Side-chain swaps in a minibinder for a DUF5666 domain-containing protein

The target is a DUF5666 domain-containing protein.

Target sequence: MNLSRRILPVMLLLPAAAMAQQPARRGPNGGPVVTADGHPIELVLSGTTLTLFVSEENGRPMSSARANGRVTVQAAGQTATVTLAPAEPNRLVGTLAAPLAPGARVVFTGTLSDGHRVTARYVVE

Starting binder sequence: SPEAAYRAGERLYRRLRNPELRRKLSGTLEIMRRARDAGASDDDLEPFVILVASVYEDWLAEQ

The predicted pose of the binder on its target:
């Protein structure tokens, strides 16, 4: 009983938890897909290269030419932000300081080419 | 608000027993504080609010 009431300040974190995405499905590049504001976004990790594949609301590849964003990664007790660069036709790419282990968390925040500001969160498998 | 998340994170840190969760949380809180001191907006702090919530969720899963 009292523990539930003591959790009230932590309940302010529920909006962030409610922003949690649906269980990840795999995209055509083998990575988890999160739909953010109607846009499927696939995360692919290869060594220290992090790639986001951005899609239109209908699922077709979306130009990344005017997109921008960052990922914030939390791994091995460290938190860091990496700026992403657009890579045609539909990618945003960043370089990590080290490969991410399973259980690492990745938060993408950015603006897509259609002007939508989106947030997507992933757990590395 | 980011300030509310920060304070909730500080309270959680005192209750955490798992060393990995303690390290994740303290690292995130340190970055939030430094970023706000440097003028970060609420939007700039959103990813860190999400990461604090993630540590809270992990702590709940251990209970």
């Amino acid at each position: 009983m009292n523990l539930s009431r003591r959790i009230l300040p932590v309940m302010l974190l529920l909006p962030a938890a409610a922003m949690a995405q649906q269980p990840a499905r795999r995209g055509p590049n083998g990575g988890p897909v999160v739909t953010a504001d109607g846009h499927p976004i696939e995360l692919v990790l290869s060594g220290t290269t992090l790639t986001l594949f951005v899609s239109e609301e209908n699922g077709r590849p979306m130009s990344s030419a005017r997109a921008n964003g960052r990922v914030t990664v939390q791994a091995a007790g460290q938190t860091a932000t990496v700026t992403l660069a657009p890579a045609e036709p539909n990618r945003l790419v960043g370089t990590l300081a080290a490969p991410l282990a399973p259980g690492a968390r990745v938060v993408f925040t950015g603006t897509l080419s259609d002007g939508h500001r989106v947030t997507a969160r992933y757990v590395v498998e | 608000s980011p300030e509310a998340a920060y304070r909730a994170g500080e309270r959680l840190y005192r209750r955490l027993r798992n060393p990995e969760l303690r390290r994740k949380l303290s690292g995130t809180l340190e970055i939030m504080r430094r970023a706000r001191d440097a003028g970060a907006s609420d939007d700039d702090l959103e990813p860190f609010v999400i990461l604090v919530a993630s540590v809270y969720e992990d702590w709940l899963a251990e209970q």

All structures and binding effects here are computed rather than measured, and may be mistaken.

The first variant, L51K, has far lower predicted affinity than the starting design, which serves as the template, the best design so far. Binder L51 lies in the third helix and rests against Q74 and V107 on the target's strands. With lysine there, the binder has no reliable modelled position on the target. A flexible, charged side chain is probably a poor substitute for leucine's compact, nonpolar shape beside a valine.

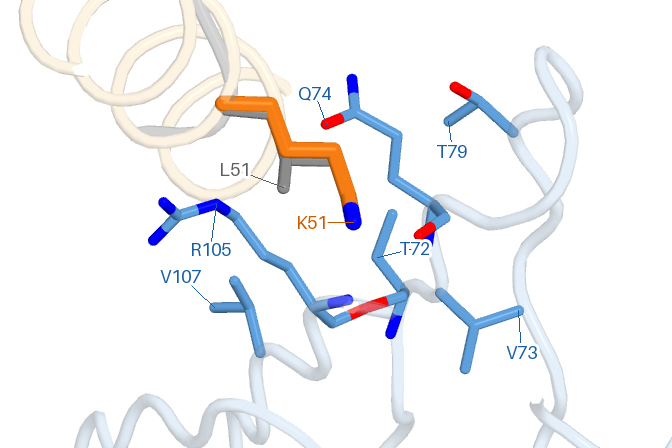
L51K overlaid on the template's pose near target Q74 and V107, with the old side chain in gray, the new one in orange and target residues in blue. Throughout, dashed lines are the polar contacts of just the one model drawn; the text follows the consensus of the predictions, so the two can differ.

The predicted effect of I50N is strongly negative. In the template, the neighboring I50 leans on target V107 and R121, whose long side chain offers a hydrocarbon stem as well as a charged tip. Asparagine is smaller and polar, and the variant yields no trustworthy complex. The site seems to depend on the close nonpolar fit that isoleucine provides.

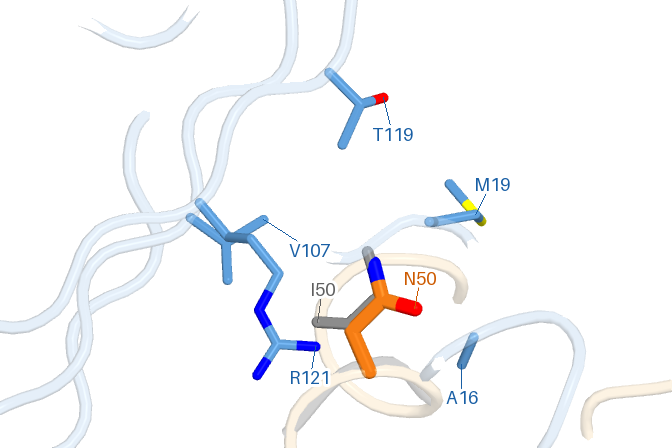
I50N overlaid on the template's pose, with target V107, T119 and R121.

With E57M, predicted affinity falls a long way. Binder E57, farther along the third helix, forms a salt bridge with target R121. Methionine has a similar reach but no charge, and its placement on the target is uncertain. An acidic side chain may be valuable near this arginine-rich surface.

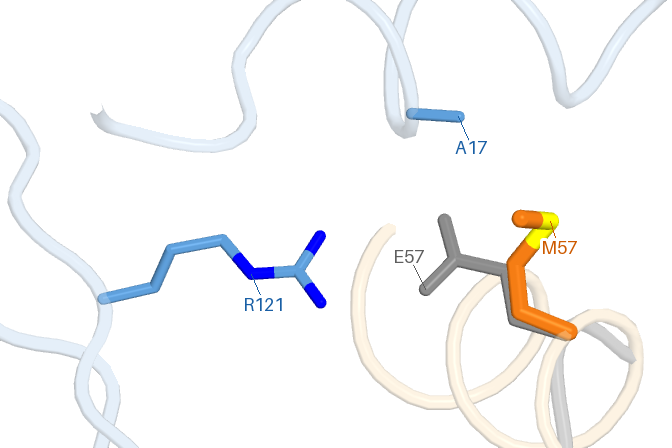
E57M overlaid on the template's pose, with target A17 and R121.

L51V gives much lower predicted affinity. Valine keeps the position nonpolar, but it is shorter than leucine and branches right next to the backbone. No dependable binding arrangement emerges, which suggests that meeting target Q74 and V107 takes the proper shape as well as a greasy side chain.

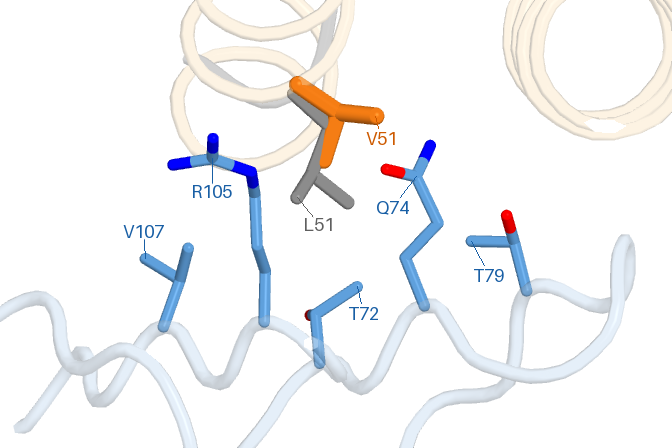
L51V overlaid on the template's pose, with target T72, Q74 and V107.

For R23Q, the predicted effect is strongly positive. Binder R23, in the second helix, only grazes target A76 and G77. Glutamine settles against G77, a loop residue, and hydrogen bonds to its backbone. Glycine leaves its backbone exposed, so a neutral amide is a natural partner.

The whole binder also shifts. Its K24 now touches target A75, while its L51 reaches target T72 and makes a backbone hydrogen bond with Q74. The gain may come from both the loop contact and this reseating, although binder E57 no longer holds its salt bridge steadily. R23Q becomes the template.

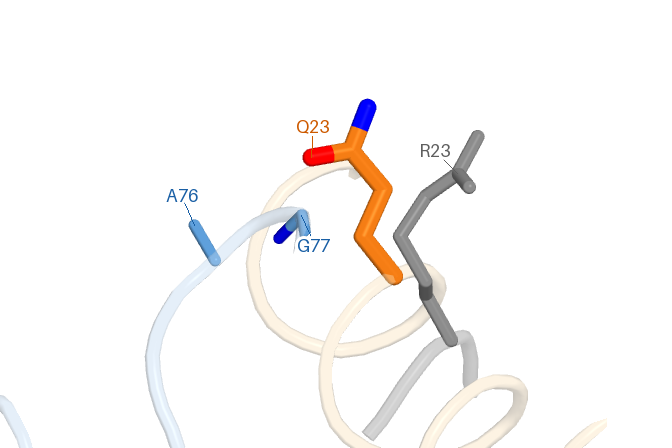
R23Q beside target A76 and G77.

On this template, E57F leads to far lower predicted affinity. The glutamate now has no persistent partner on the target, yet replacing it with an aromatic ring leaves the complex poorly defined. The contacts do not explain this loss.

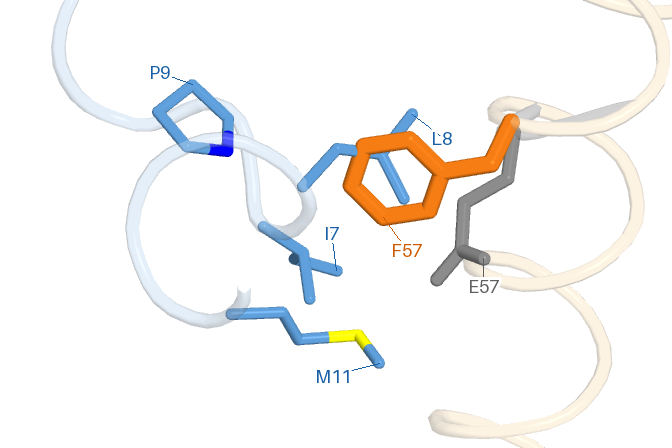
E57F overlaid on the template's pose, with target I7, L8, P9 and M11.

E57K has a large negative predicted effect. Lysine reverses the charge at this position, and the binder finds no convincing orientation. No steady contact is there to be broken, but giving up a negative charge may be costly near target R105 and R121.

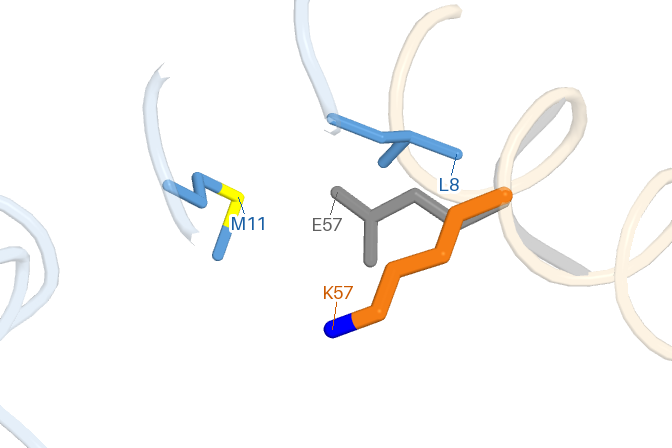
E57K overlaid on the template's pose, with target L8 and M11.

Predicted affinity drops sharply with I50L. Leucine has the same size and nonpolar character as isoleucine, with its branch one carbon farther from the backbone. Even so, the fit against target V107 and R121 gives way to an uncertain complex. Taken with I50N, this suggests that isoleucine's exact shape matters here.

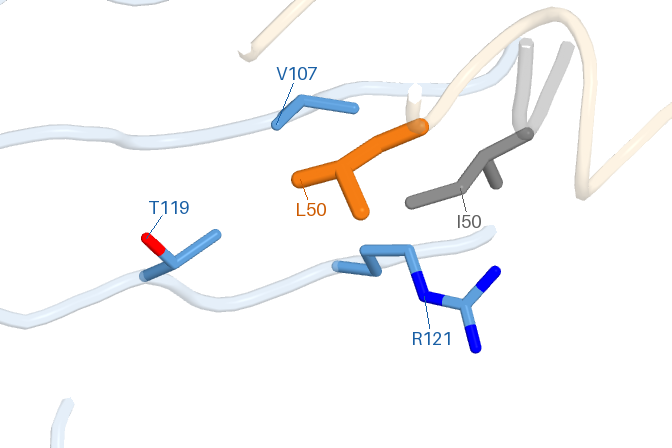
I50L with target V107, T119 and R121.

The E57R variant is also far lower in predicted affinity. Like lysine, arginine puts a positive charge where the template has an unpaired glutamate, and the binder's position cannot be established. Repulsion from the target's arginines could contribute, though it would not account for the neutral replacements.

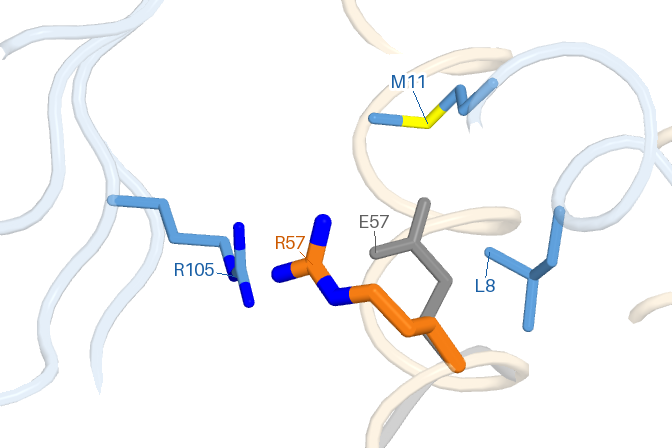
E57R overlaid on the template's pose, with target L8, M11 and R105.

E57S lowers predicted affinity greatly. This variant does give an interpretable complex, in which serine, like the glutamate before it, makes no lasting contact with the target. The binder moves, however, and the backbone hydrogen bond between its L51 and target Q74 disappears. A residue can apparently influence how the helix sits without touching the target itself.

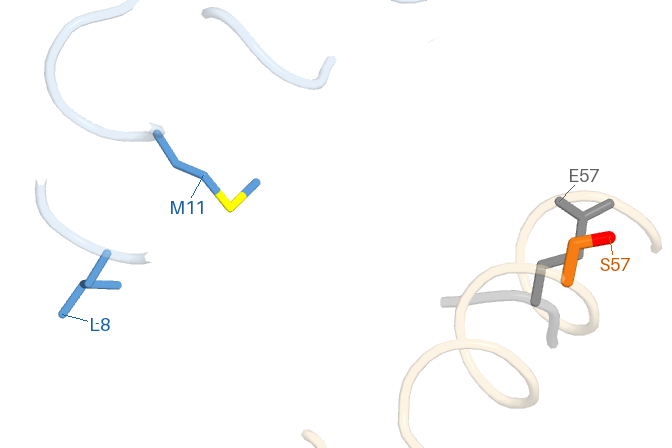
E57S with target L8 and M11.

Swapping in isoleucine with L51I has a strongly negative predicted effect. In the current template, L51 nestles among target T72, Q74, R105 and V107, as well as making the backbone hydrogen bond with Q74. Isoleucine keeps the volume but moves the branch, and no reliable complex results. The losses with lysine, valine and isoleucine all point to a site that fits leucine's shape closely.

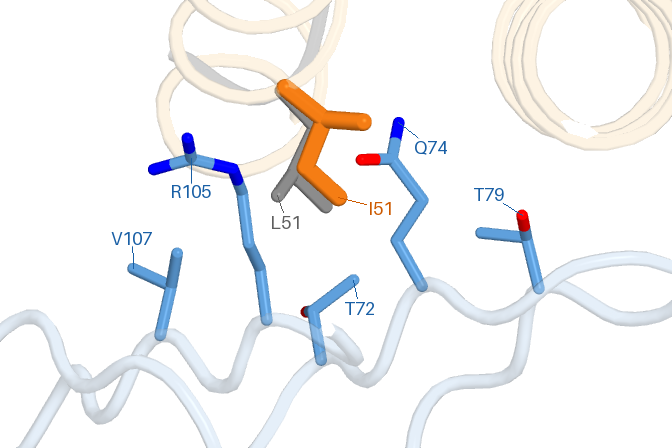
L51I overlaid on the template's pose, with target T72, Q74, R105 and V107.

E57V brings another large fall in predicted affinity. The template's glutamate has no steady partner, and with valine the binder's placement becomes doubtful. The replacements at this position span small, bulky, polar, nonpolar and positive side chains, and all remove the negative charge. A general attraction to the basic target surface is a plausible explanation, though the contacts cannot confirm it.

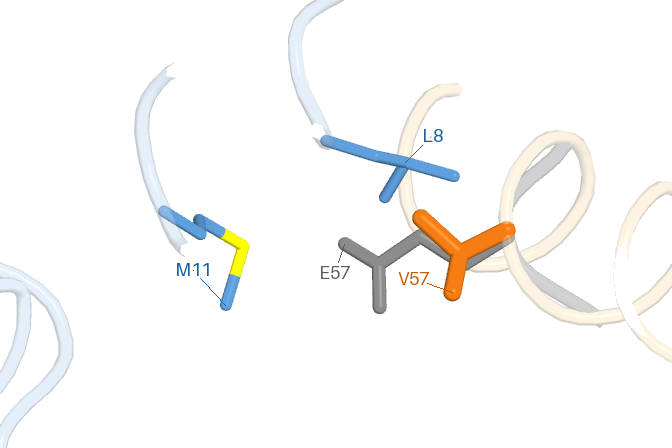
E57V overlaid on the template's pose, with target L8 and M11.

With G27S, predicted affinity is lower, though less dramatically. Binder G27, in the second helix, just brushes target T79, whereas serine hydrogen bonds to the backbone at G77 and T79. The binder shifts, so that its E46 hydrogen bonds to target T119 and its F48 meets target T79. In exchange, it loses the contact of K24 with target A75 and the backbone bond of L51 with target Q74. The added side chain may nudge the binder into a poorer overall fit, showing that new hydrogen bonds need not bring a net gain.

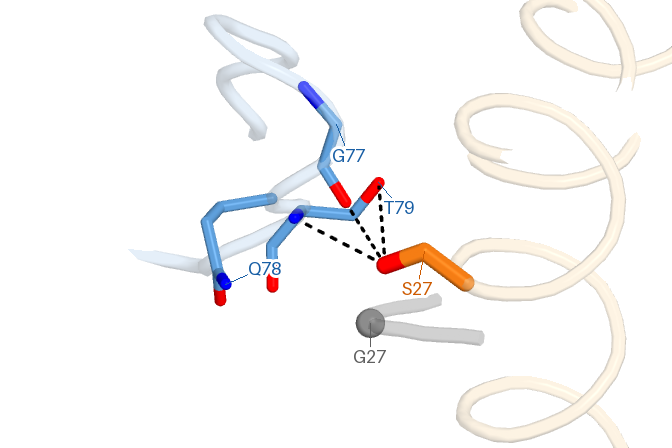
G27S with target G77, Q78 and T79.

S54W makes predicted affinity much higher. Binder S54, in the third helix, touches only target R105, while tryptophan spreads across R105, R121 and V123. Its broad ring suits such a patch, since it can cover valine and the arginine stems and interact favorably with arginine's positive charge. The larger covered surface probably drives much of the gain.

The binder reseats here too. Its E57 regains the salt bridge with target R121, and its I50 trades R121 for target T119. Binder K24 leaves target A75 and comes close to the like-charged R105, and binder L51 loses touch with target T72, but these costs appear to be outweighed. The template now carries R23Q + S54W.

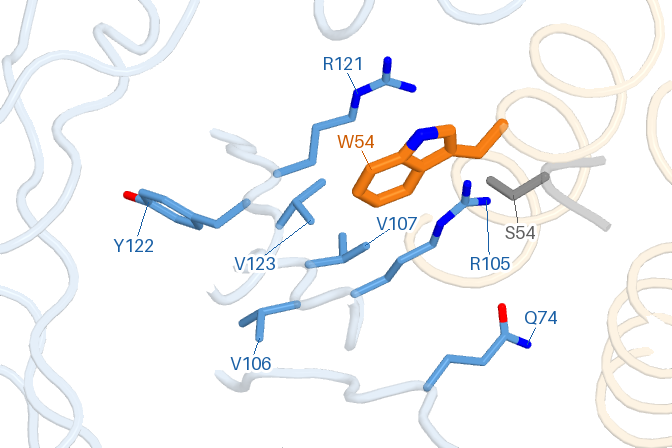
S54W with target R105, V107, R121 and V123.

R34K leaves predicted affinity about the same. This position in the second helix makes no sustained contact with the target as either arginine or lysine, and the swap preserves the positive charge. The template keeps R34.

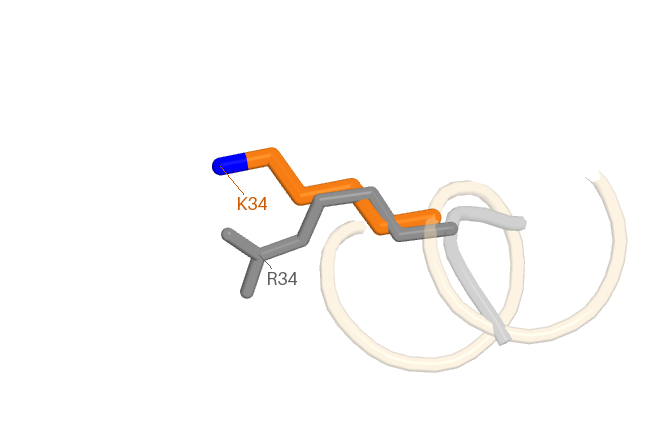
R34K, with no target residue near enough to be drawn.

The predicted effect of A53L is roughly neutral. Although binder A53 is next to W54, neither alanine nor leucine engages the target steadily. Adjacent residues in a helix point in different directions, so the extra nonpolar bulk probably misses the binding surface. The swap is not kept.

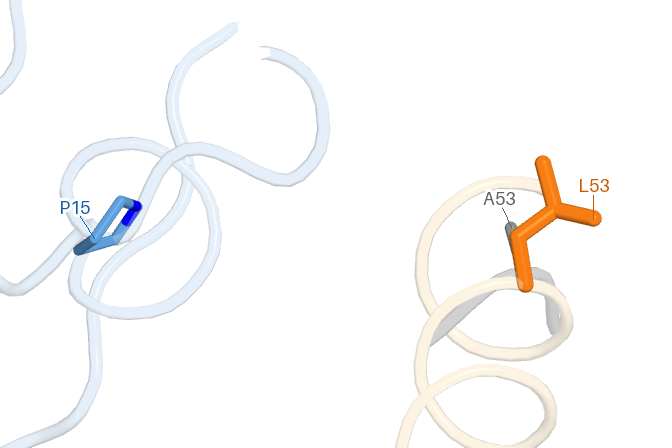
A53L with target P15.

A53T likewise makes little difference to predicted affinity. Threonine adds a hydroxyl group and a branch, but it finds no regular partner on the target, just as alanine does not. The position seems tolerant, and the template retains A53.

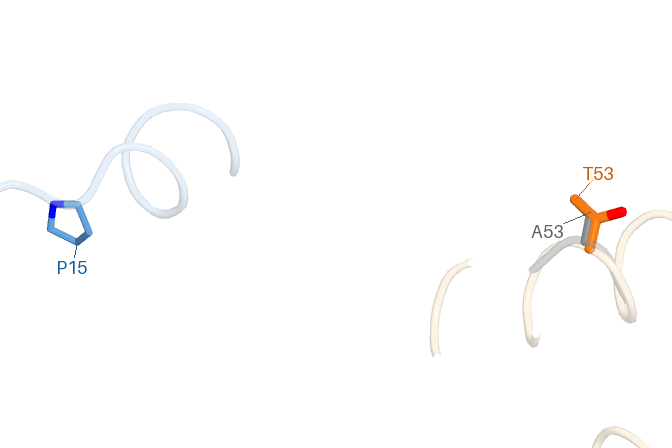
A53T with target P15.

The best design overall is R23Q + S54W, with far higher predicted affinity than the starting binder and a confidently modelled interface.

Final binder sequence: SPEAAYRAGERLYRRLRNPELRQKLSGTLEIMRRARDAGASDDDLEPFVILVAWVYEDWLAEQ

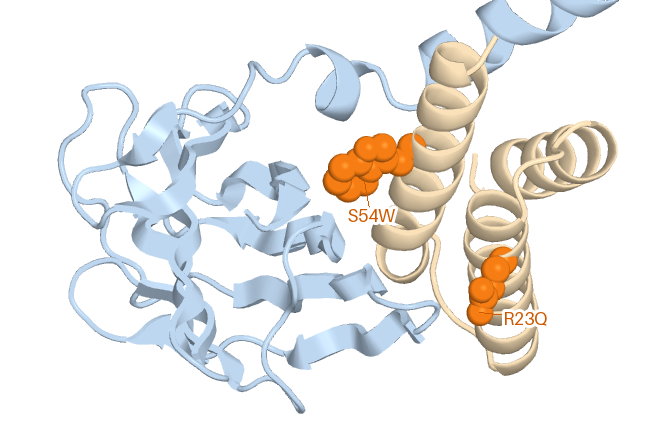
The final complex, with the target in pale blue, the binder in pale orange and the changed side chains, Q23 and W54, as orange spheres.

For this target, the predictions favor a closely fitted nonpolar core on the binder's third helix, laid across the target's strands. They favor isoleucine at binder position 50 against target V107 and T119, leucine at 51 against Q74 and V107, and a large aromatic, tryptophan, at 54 over R105, R121 and V123. Binder P47 and F48 extend this core toward target T72, although neither is tested by a swap.

Acidic residues surround the core in the modelled complex. Binder D43 and E46 pair with target R117, D44 with R70, E57 with R121 and D58 with R105. Only E57 is varied, and the predictions favor keeping it even when its salt bridge is not steady. On the second helix, they favor glutamine at 23 against the target's G77 loop and glycine over serine at 27, while the unvaried K24, T28 and I31 contact target Q74 or T79.

The swaps to avoid, by these predictions, are those that reshape I50 or L51, however conservative they look, remove the negative charge at 57, or add a side chain at 27. Positions 34 and 53 accept the swaps tried but offer no predicted gain.